User: The target is a diguanylate cyclase from Acinetobacter.

Target sequence: MEKKISTNNIFSILLIDIDFFKRVNDTYGHEQGDLVLKYVAEIMQKNFRKNDVCCRYGGEEFIVLISNVSKNEAYQSAERFRQAIEQQFIENVGHITVSIGIAEWPKSSKDISEVFRIADKYLYEAKNSGRNCIRY

Starting nanobody, numbered sequentially: QVQLQESGGGLVQAGGSLRLSCVASGRPISNDFMVWFRQAPGKERKFVAAILRGQTQYAESVKGRFTISRDNAKNTVHLQMNSLKPEDTAVYYCHSLDLKTFEEYWGKGTQVTVSS

A model of the two together, with the target as the first chain:
């Protein structure tokens, strides 16, 4: 029996940047910056499913891949994560925030590389619109 | 710059197995988003499986039958295809995406034909 899976062949990607991370390193040193990165990763693991792909792919840049979830559904998880980051106090640093861009394959583009570029564009827009927010 | 070369395709009876390999040269692909796609004649290219580091995702039509894996020492990604069906007949393409630049690279593809 042939099974149509067009709606089940989707995933959403979140590109996540820690706002003003260079300032954290410049002000408090790289050891404190490394602790912030570990803290963000811990909150990420608590806020996303075990089967979600969660990876740090740059110095302060993180990616989440969520299978079988539209970007509207991914937004809910991303917002929960953004709020969890914002609400936690980090000793010596205070509060930090993240900015997030979201895109959905294949709806945003049938080309996976373009989906990543679209998510990156939204991340850039989040950062330019005041940070500590999500664009999608 | 990455060059990708697929191998392991061929003709197989339904129910059989094939193992595809995608060998990369130019630079390490251990941190790339690696994807297998397939394309049947006259059809759109479709997602099959992806791996990012140790985490994998699969199209629903292949889940449980196909396994994507990575051998970083050989700069190679594999697709183990079990319980093959005629519907799996396609050219299979290896795709890498550099997460730092979002540049993508494609192999030339390898033909898989599953006879009933």
């Amino acid at each position: 029996m042939e099974k149509k899976i067009s709606t089940n062949n989707i995933f959403s990607i979140l590109l996540i940047d820690i706002d003003f991370f260079k300032r954290v390193n410049d002000t408090y040193g790289h050891e404190q910056g490394d602790l912030v990165l570990k803290y963000v990763a811990e909150i990420m693991q608590k806020n996303f499913r075990k089967n979600d792909v969660c990876c740090r792919y740059g110095g302060e840049e993180f990616i989440v891949l969520i299978s079988n979830v539209s970007k509207n559904e991914a937004y809910q998880s991303a917002e929960r994560f953004r709020q969890a980051i914002e609400q936690q106090f980090i000793e010596n640093v205070g509060h930090i925030t993240v900015s997030i861009g979201i895109a959905e394959w294949p709806k945003s583009s049938k080309d996976i590389s373009e989906v990543f570029r679209i998510a990156d564009k939204y991340l850039y827009e989040a950062k330019n619109s005041g940070r500590n927010c999500i664009r999608y | 710059q990455v060059q990708l070369q697929e191998s392991g395709g061929g003709l197989v009876q339904a129910g059989g197995s094939l193992r595809l390999s995608c060998v990369a040269s130019g630079r390490p692909i251990s941190n790339d988003f690696m994807v297998w796609f397939r394309q049947a004649p006259g059809k759109e290219r479709k997602f099959v499986a992806a791996i990012l580091r140790g985490q994998t995702q699969y199209a629903e039509s292949v889940k449980g039958r196909f396994t994507i894996s990575r051998d970083n020492a050989k700069n190679t990604v594999h697709l183990q295809m079990n319980s093959l069906k005629p519907e799996d007949t396609a050219v299979y393409y290896c795709h890498s995406l550099d997460l730092k630049t979002f540049e993508e690279y494609w192999g030339k593809g390898t033909q898989v034909t599953v006879s009933s």

Every structure and outcome here is a computed prediction, with no laboratory measurement behind it.

Evaluate how changing leucine 52 and arginine 53 to serines affects this binder.

Advisor: It probably underperforms the starting design by a wide margin. In the binder's CDR2 loop, Leu52 rests against target Val53 and Cys55, and Arg53 also lies against that cysteine. The short serines hardly reach these residues, which suggests a loss of useful nonpolar contact, though either mutation could be responsible. The starting design stays.

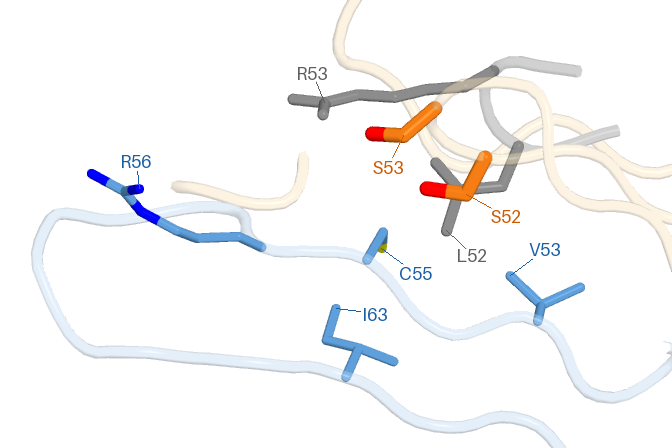
Leucine 52 and arginine 53 to serines, with old side chains gray, new ones orange, and target Val53, Cys55, Arg56 and Ile63 blue. Only one of the repeated predictions is pictured each time, with dashes for its possible hydrogen bonds; the description keeps to bonds found in a majority of the models.

User: Explain whether the binder gains or loses affinity with alanine 59 to arginine, leucine 97 to arginine and phenylalanine 102 to leucine.

Advisor: It loses a great deal of predicted affinity and is dropped. In CDR3, binder Leu97 meets target Ser113 and Phe116, and Phe102 covers target Phe116, Arg117 and Asp120. Binder Ala59 only grazes target Asn9. The variant cannot be placed reliably, so its contacts are unknown. Forcing a charge against target Phe116 is one possible cause.

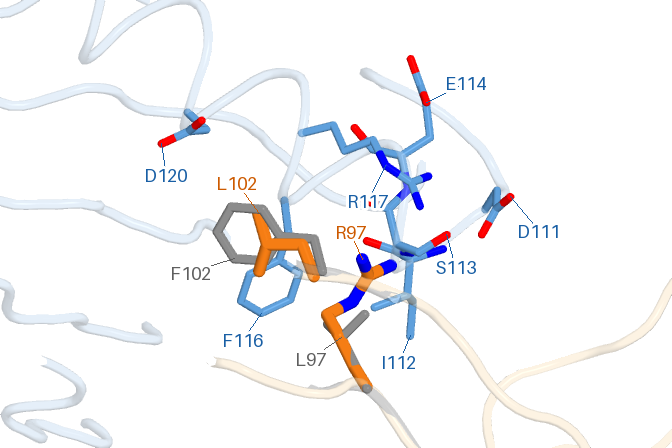
Phenylalanine 102 to leucine and leucine 97 to arginine, laid onto the earlier pose near target Ser113, Phe116, Arg117 and Asp120.

User: Is complex formation favored or disfavored by phenylalanine 102 to leucine alone?

Advisor: Neither; predicted formation is about the same, so the starting design stays. Leucine gives up target Asp120 but still touches Phe116 and Arg117, keeping its backbone hydrogen bond to the latter. This points toward one or both arginines as the trouble in the previous round.

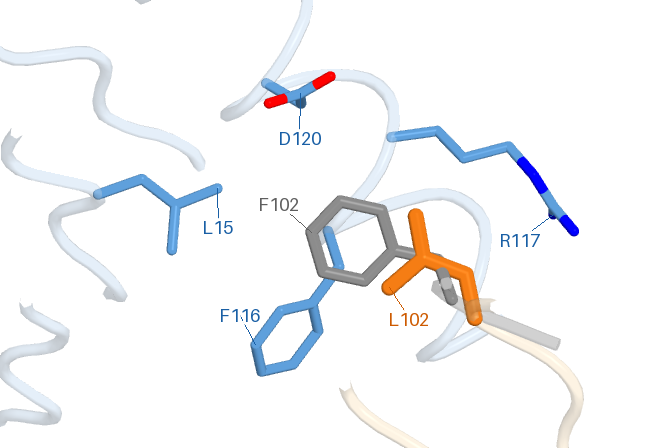
Phenylalanine 102 to leucine, beside target Phe116, Arg117 and Asp120.

User: Is binding enhanced by leucine 99 to valine with glutamate 104 to serine?

Advisor: Yes, predicted binding is enhanced, making this the best design so far. In CDR3, Val99 stays against target Tyr57 and trades target Phe116 for Ile63. Binder Ser104 preserves a hydrogen bond to target Ser113 without placing a negative charge near target Asp111. Binder Leu97 also gains target Ile112, and Phe102 adds a backbone hydrogen bond to target Ser113. The loop may sit better overall, but neither mutation can take sole credit.

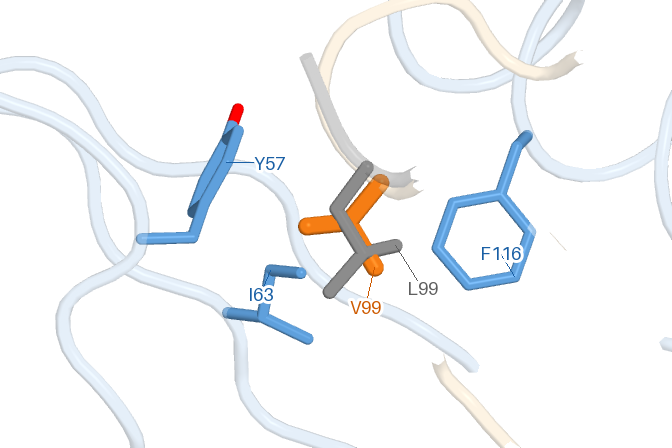
Leucine 99 to valine, among target Tyr57, Ile63 and Phe116.

User: What is your verdict on phenylalanine 102 to lysine: a help, a hindrance or neither?

Advisor: A predicted hindrance, so the binder keeps Phe102. Lysine still lies against target Phe116 and Arg117, but loses target Asp120 and the backbone hydrogen bond to Ser113. No salt bridge to that aspartate appears. A positive charge beside target Arg117 may explain why lysine fares worse than leucine does.

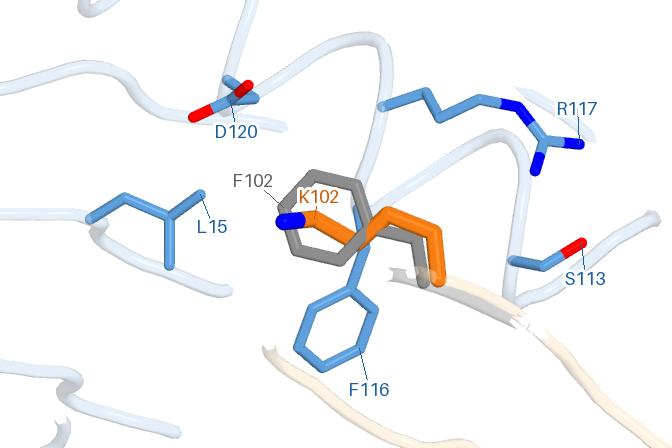
Phenylalanine 102 to lysine, near target Ser113, Phe116, Arg117 and Asp120.

User: True or false: valine 99 to phenylalanine with serine 104 to glutamate would favor binding.

Advisor: False; the pair is expected to disfavor binding strongly and is discarded. Binder Phe99 adds target Phe116 to its contacts with Tyr57 and Ile63, and Glu104 hydrogen bonds to target Ser113. However, binder Leu52 loses target Ile63, and Phe102 loses its backbone bond to target Ser113. The larger ring may displace its neighbors, although the glutamate could also contribute.

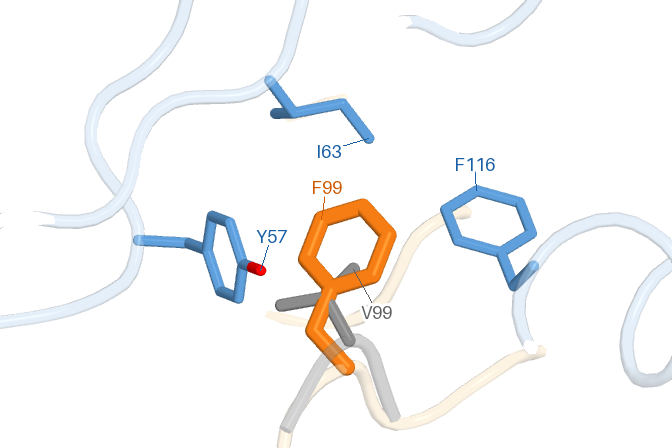
Valine 99 to phenylalanine, with target Tyr57, Ile63 and Phe116.

User: Evaluate phenylalanine 33 to tryptophan, arginine 53 to leucine and leucine 97 to tryptophan together.

Advisor: They probably fall far short of the best design so far, and none is kept. Binder Phe33, in CDR1, and Leu97 both press against target Ile112 and Phe116, while Arg53 hydrogen bonds to the backbone of target Arg56. No trustworthy arrangement emerges for the variant. Two bulky tryptophans may overcrowd their shared patch, but there are no contacts to confirm it.

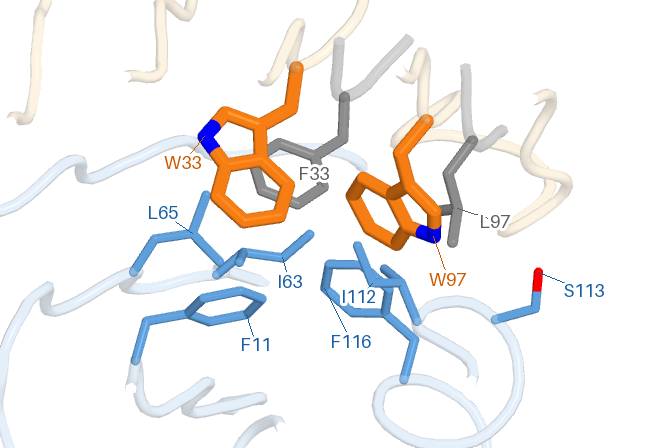
Phenylalanine 33 and leucine 97 to tryptophans, near target Leu65, Ile112, Ser113 and Phe116.

User: Does the binder gain or lose affinity with leucine 52 to phenylalanine, lysine 100 to serine and glutamate 103 to leucine?

Advisor: Its computed affinity falls sharply, so these are set aside. Binder Phe52 keeps the leucine's partners and reaches target Tyr57, which binder position 100 releases on becoming serine. Leu103 only skims the target, as the glutamate does. Binder Arg53 loses target Cys55, and Leu97 loses target Ile112. These losses may outweigh the ring's extra reach.

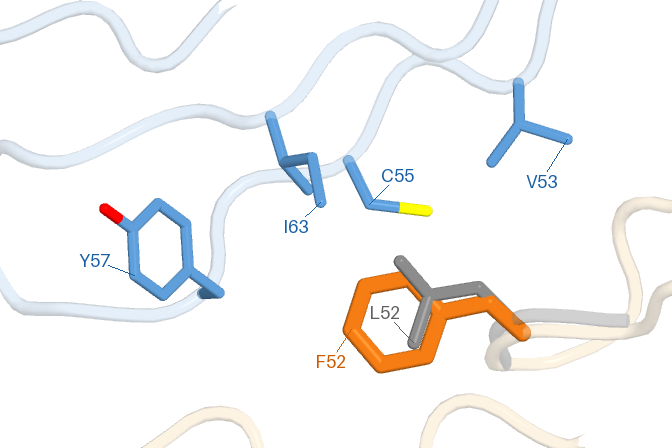
Leucine 52 to phenylalanine, beside target Val53, Cys55, Tyr57 and Ile63.

User: Is complex formation favored or disfavored by arginine 53 to methionine, histidine 95 to leucine and serine 104 to valine?

Advisor: Strongly disfavored in the prediction, so nothing carries forward. Binder Met53 touches target Cys55 and Tyr57 but lacks arginine's hydrogen bond to the target Arg56 backbone. Val104 touches target Ser113 without serine's hydrogen bond, while Leu95, like the histidine, meets target Ile112. Binder Phe102 also loses its backbone bond to target Arg117. Trading polar anchors for nonpolar contact is a plausible cost.

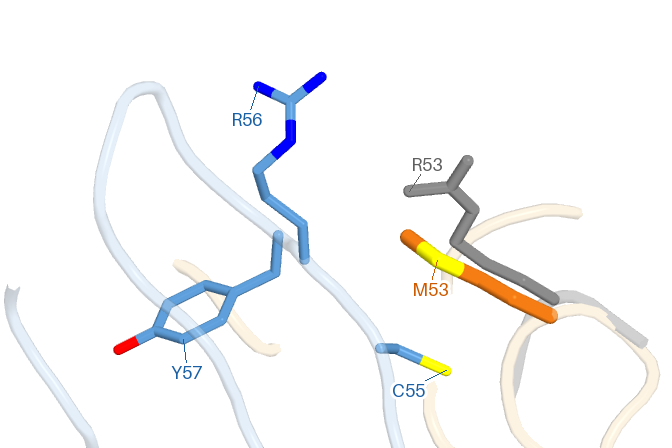
Arginine 53 to methionine, alongside target Cys55, Arg56 and Tyr57.

User: Is binding enhanced by glutamine 57 to isoleucine?

Advisor: Yes, modelled binding is enhanced, and this becomes the best design so far. In CDR2, Gln57 hydrogen bonds to the target backbone at Asn51, Leu65 and Ser67. Isoleucine gives that up and sits against target Phe11 and Ser67, while binder Glu60 gains a hydrogen bond to target Asn68. Covering the aromatic ring may be worth more than bonds that glutamine could also make with water.

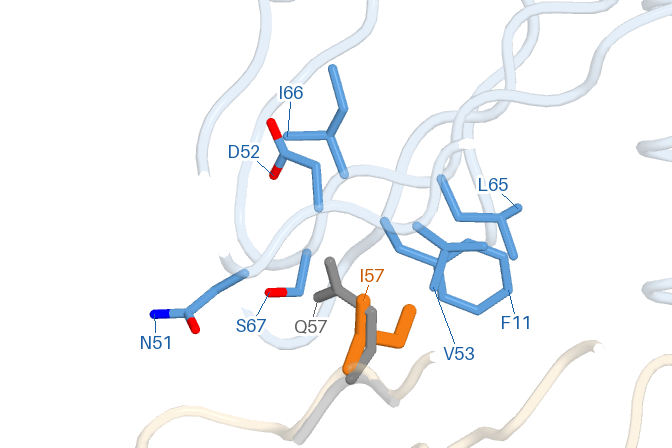
Glutamine 57 to isoleucine, among target Phe11, Asn51, Leu65 and Ser67.

User: Are isoleucine 57 to leucine, leucine 97 to isoleucine and valine 99 to alanine a help, a hindrance or neither?

Advisor: A large predicted hindrance, and all are dropped. Binder Leu57 adds target Leu65 and Ile66, but Ile97 loses target Ser113 and the small Ala99 no longer reaches target Ile63. Binder Phe33 and Lys100 also part from target Phe11 and Tyr57, respectively. Every replacement is still nonpolar, so shape and size seem to matter.

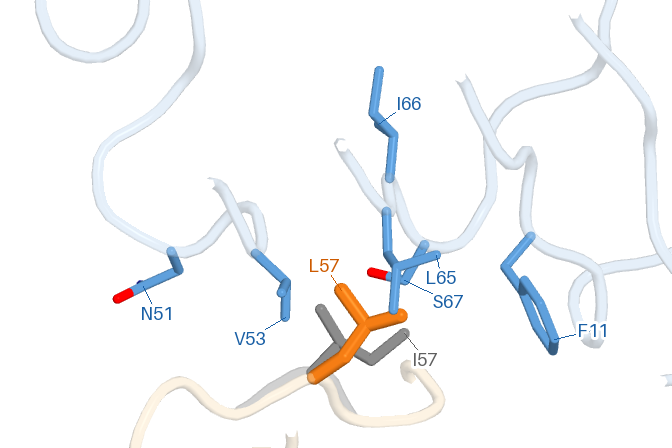
Isoleucine 57 to leucine, near target Phe11, Leu65, Ile66 and Ser67.

User: True or false: serine 104 to aspartate would favor binding.

Advisor: False; predicted binding is essentially unaffected, and serine stays. In the best design so far, Ser104 only brushes target Ser113. Aspartate makes firmer contact there but brings a like charge near target Asp111. Since that is tolerated, charge relief alone is a doubtful explanation for the gain in round four.

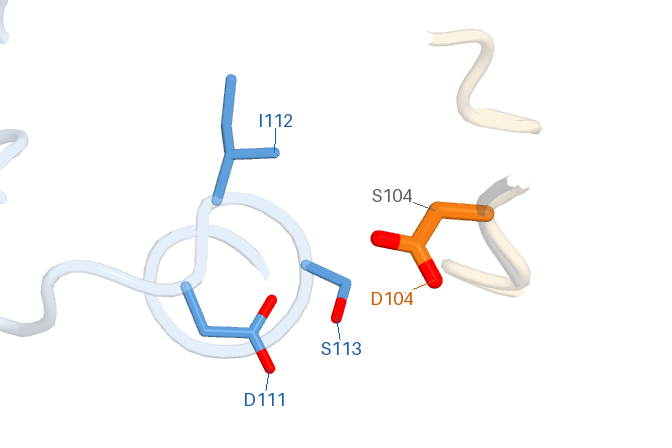
Serine 104 to aspartate, beside target Asp111, Ile112 and Ser113.

User: Evaluate threonine 56 to glycine with valine 99 to leucine.

Advisor: The pair probably matches the best design so far, which stays. Binder position 56 has little contact with target Asn51 and Val53 either way. Leu99 keeps target Tyr57 and exchanges target Ile63 for Phe116. Both medium aliphatic side chains appear to fit, unless the glycine masks a difference.

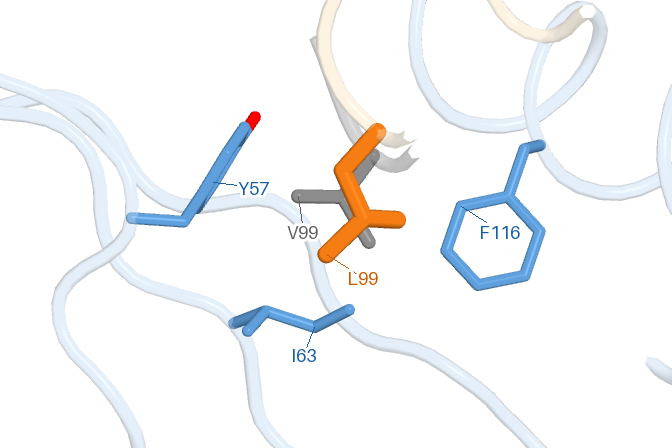
Valine 99 to leucine, among target Tyr57, Ile63 and Phe116.

User: Explain whether affinity rises or falls with isoleucine 57 to tyrosine and leucine 97 to tyrosine.

Advisor: Predicted affinity falls steeply, so neither is kept. Binder Ile57 fits against target Phe11 and Ser67, and Leu97 against the target helix at Ile112, Ser113 and Phe116. With the tyrosines, the binder's placement is too uncertain to read contacts. One or both sites may lack room for a large ring with a polar tip.

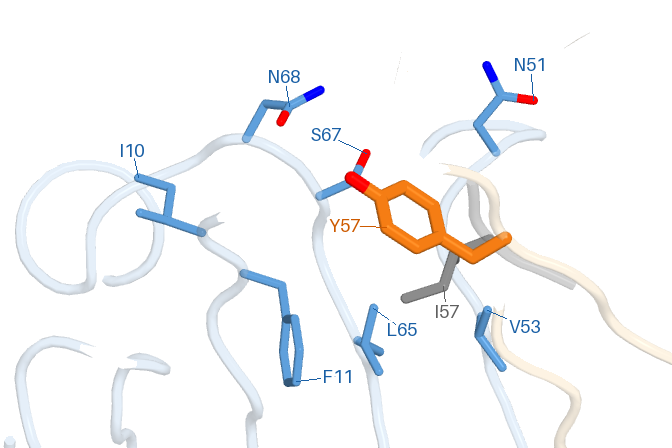
Isoleucine 57 to tyrosine, near target Phe11, Leu65 and Ser67.

User: Is complex formation favored or disfavored by leucine 97 to valine?

Advisor: Disfavored, by prediction, so the binder keeps Leu97. Valine touches the same target residues, Ile112, Ser113 and Phe116, so the local contacts do not explain the result. Farther away, binder Lys46 and Phe47 lose target Asn9, and Ile57 loses target Phe11. The shorter side chain may shift how the whole binder sits.

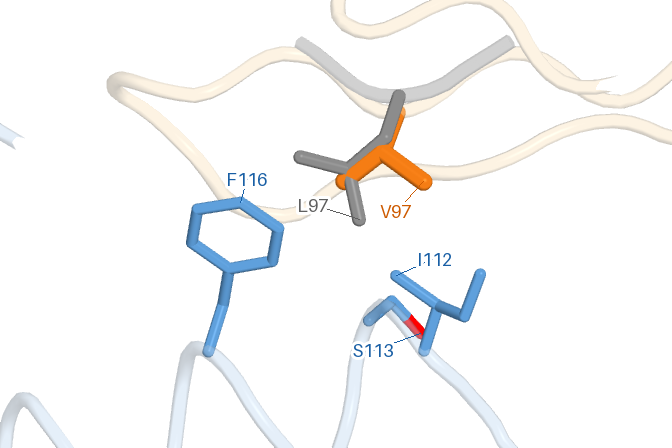
Leucine 97 to valine, with target Ile112, Ser113 and Phe116.

User: Is binding enhanced by glutamine 55 to phenylalanine with phenylalanine 102 to tyrosine?

Advisor: No, predicted binding is diminished, and the pair is dropped. In CDR2, Phe55 lies against target Val53 and Cys55 but cannot make glutamine's hydrogen bond to the target Cys54 backbone. Binder Leu52 also loses target Val53. Tyr102 reproduces the phenylalanine's contacts, which makes binder position 55 the likelier cause.

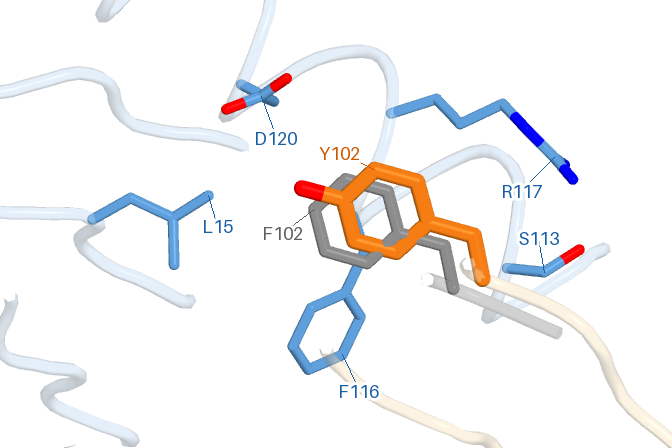
Phenylalanine 102 to tyrosine, beside target Phe116, Arg117 and Asp120.

User: What is your verdict on arginine 53 to isoleucine?

Advisor: A hindrance to predicted binding, so arginine stays. Isoleucine rests on target Cys55 but forfeits the hydrogen bond to the target Arg56 backbone, and binder Ile57 slips off target Phe11. This single mutation suggests that arginine's long reach and hydrogen-bonding tip offer something a nonpolar contact does not replace.

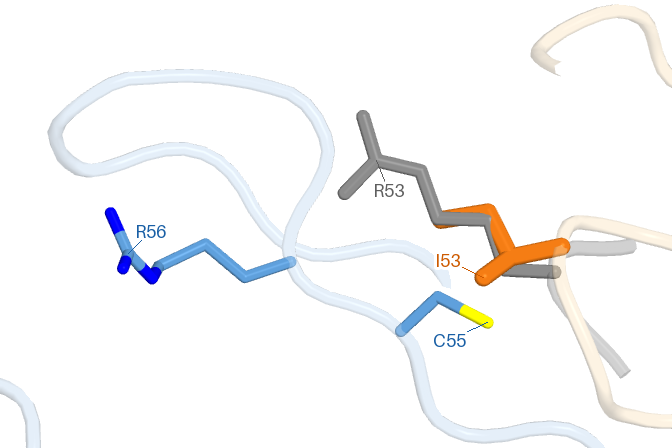
Arginine 53 to isoleucine, next to target Cys55 and Arg56.

User: True or false: phenylalanine 33 to leucine, threonine 56 to serine and phenylalanine 102 to tyrosine would favor binding.

Advisor: True, according to the prediction, and all three carry forward. Binder Tyr102 keeps the ring's contacts, adding a hydrogen bond to target Asp120 and a backbone bond to target Ser113. The smaller Leu33 holds target Leu65 and Phe116 but releases Phe11 and Ile112, while binder Ser56 remains peripheral. The tyrosine hydroxyl may help, yet its bond is absent in round sixteen, and no mutation here is tested alone.

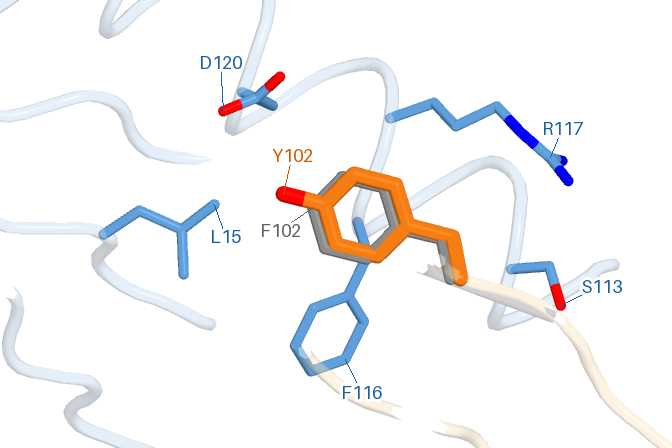
Phenylalanine 102 to tyrosine, near target Ser113, Phe116, Arg117 and Asp120.

User: Which design is best overall, and what does this target want from a binder?

Advisor: That last variant is best, with predicted binding far better than the start. It carries phenylalanine 33 to leucine, threonine 56 to serine, glutamine 57 to isoleucine, leucine 99 to valine, phenylalanine 102 to tyrosine and glutamate 104 to serine.

Final sequence: QVQLQESGGGLVQAGGSLRLSCVASGRPISNDLMVWFRQAPGKERKFVAAILRGQSIYAESVKGRFTISRDNAKNTVHLQMNSLKPEDTAVYYCHSLDVKTYESYWGKGTQVTVSS

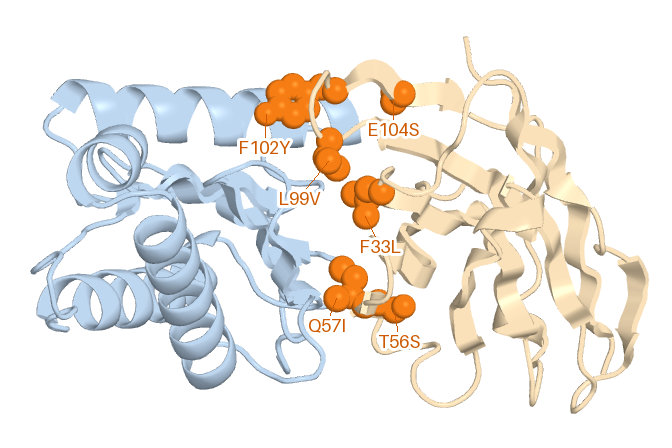
The final complex, with the target pale blue, the binder pale orange and side chains that differ from the start as orange spheres.

The predictions favor medium nonpolar side chains at the center of the interface: binder Leu97 against target Ser113 and Phe116, Ile57 against target Phe11, Leu52 over target Val53 and Cys55, and valine or leucine at binder position 99 beside target Tyr57. Binder Leu33 meets target Leu65 and Phe116, while the untested framework residues Phe37 and Phe47 cover target Trp105.

Around that center, they favor binder Arg53 and probably Gln55, whose polar tips hydrogen bond to the target backbone. Binder position 102 accepts phenylalanine or leucine, and tyrosine there can bond to target Asp120. Binder position 104 accepts serine or aspartate.

They argue against lysine at binder position 102, shortening Leu97 and exchanging the polar anchors for nonpolar groups. Larger rings at binder positions 33, 52, 57, 97 and 99 also look best avoided, though that evidence comes entirely from combined mutations.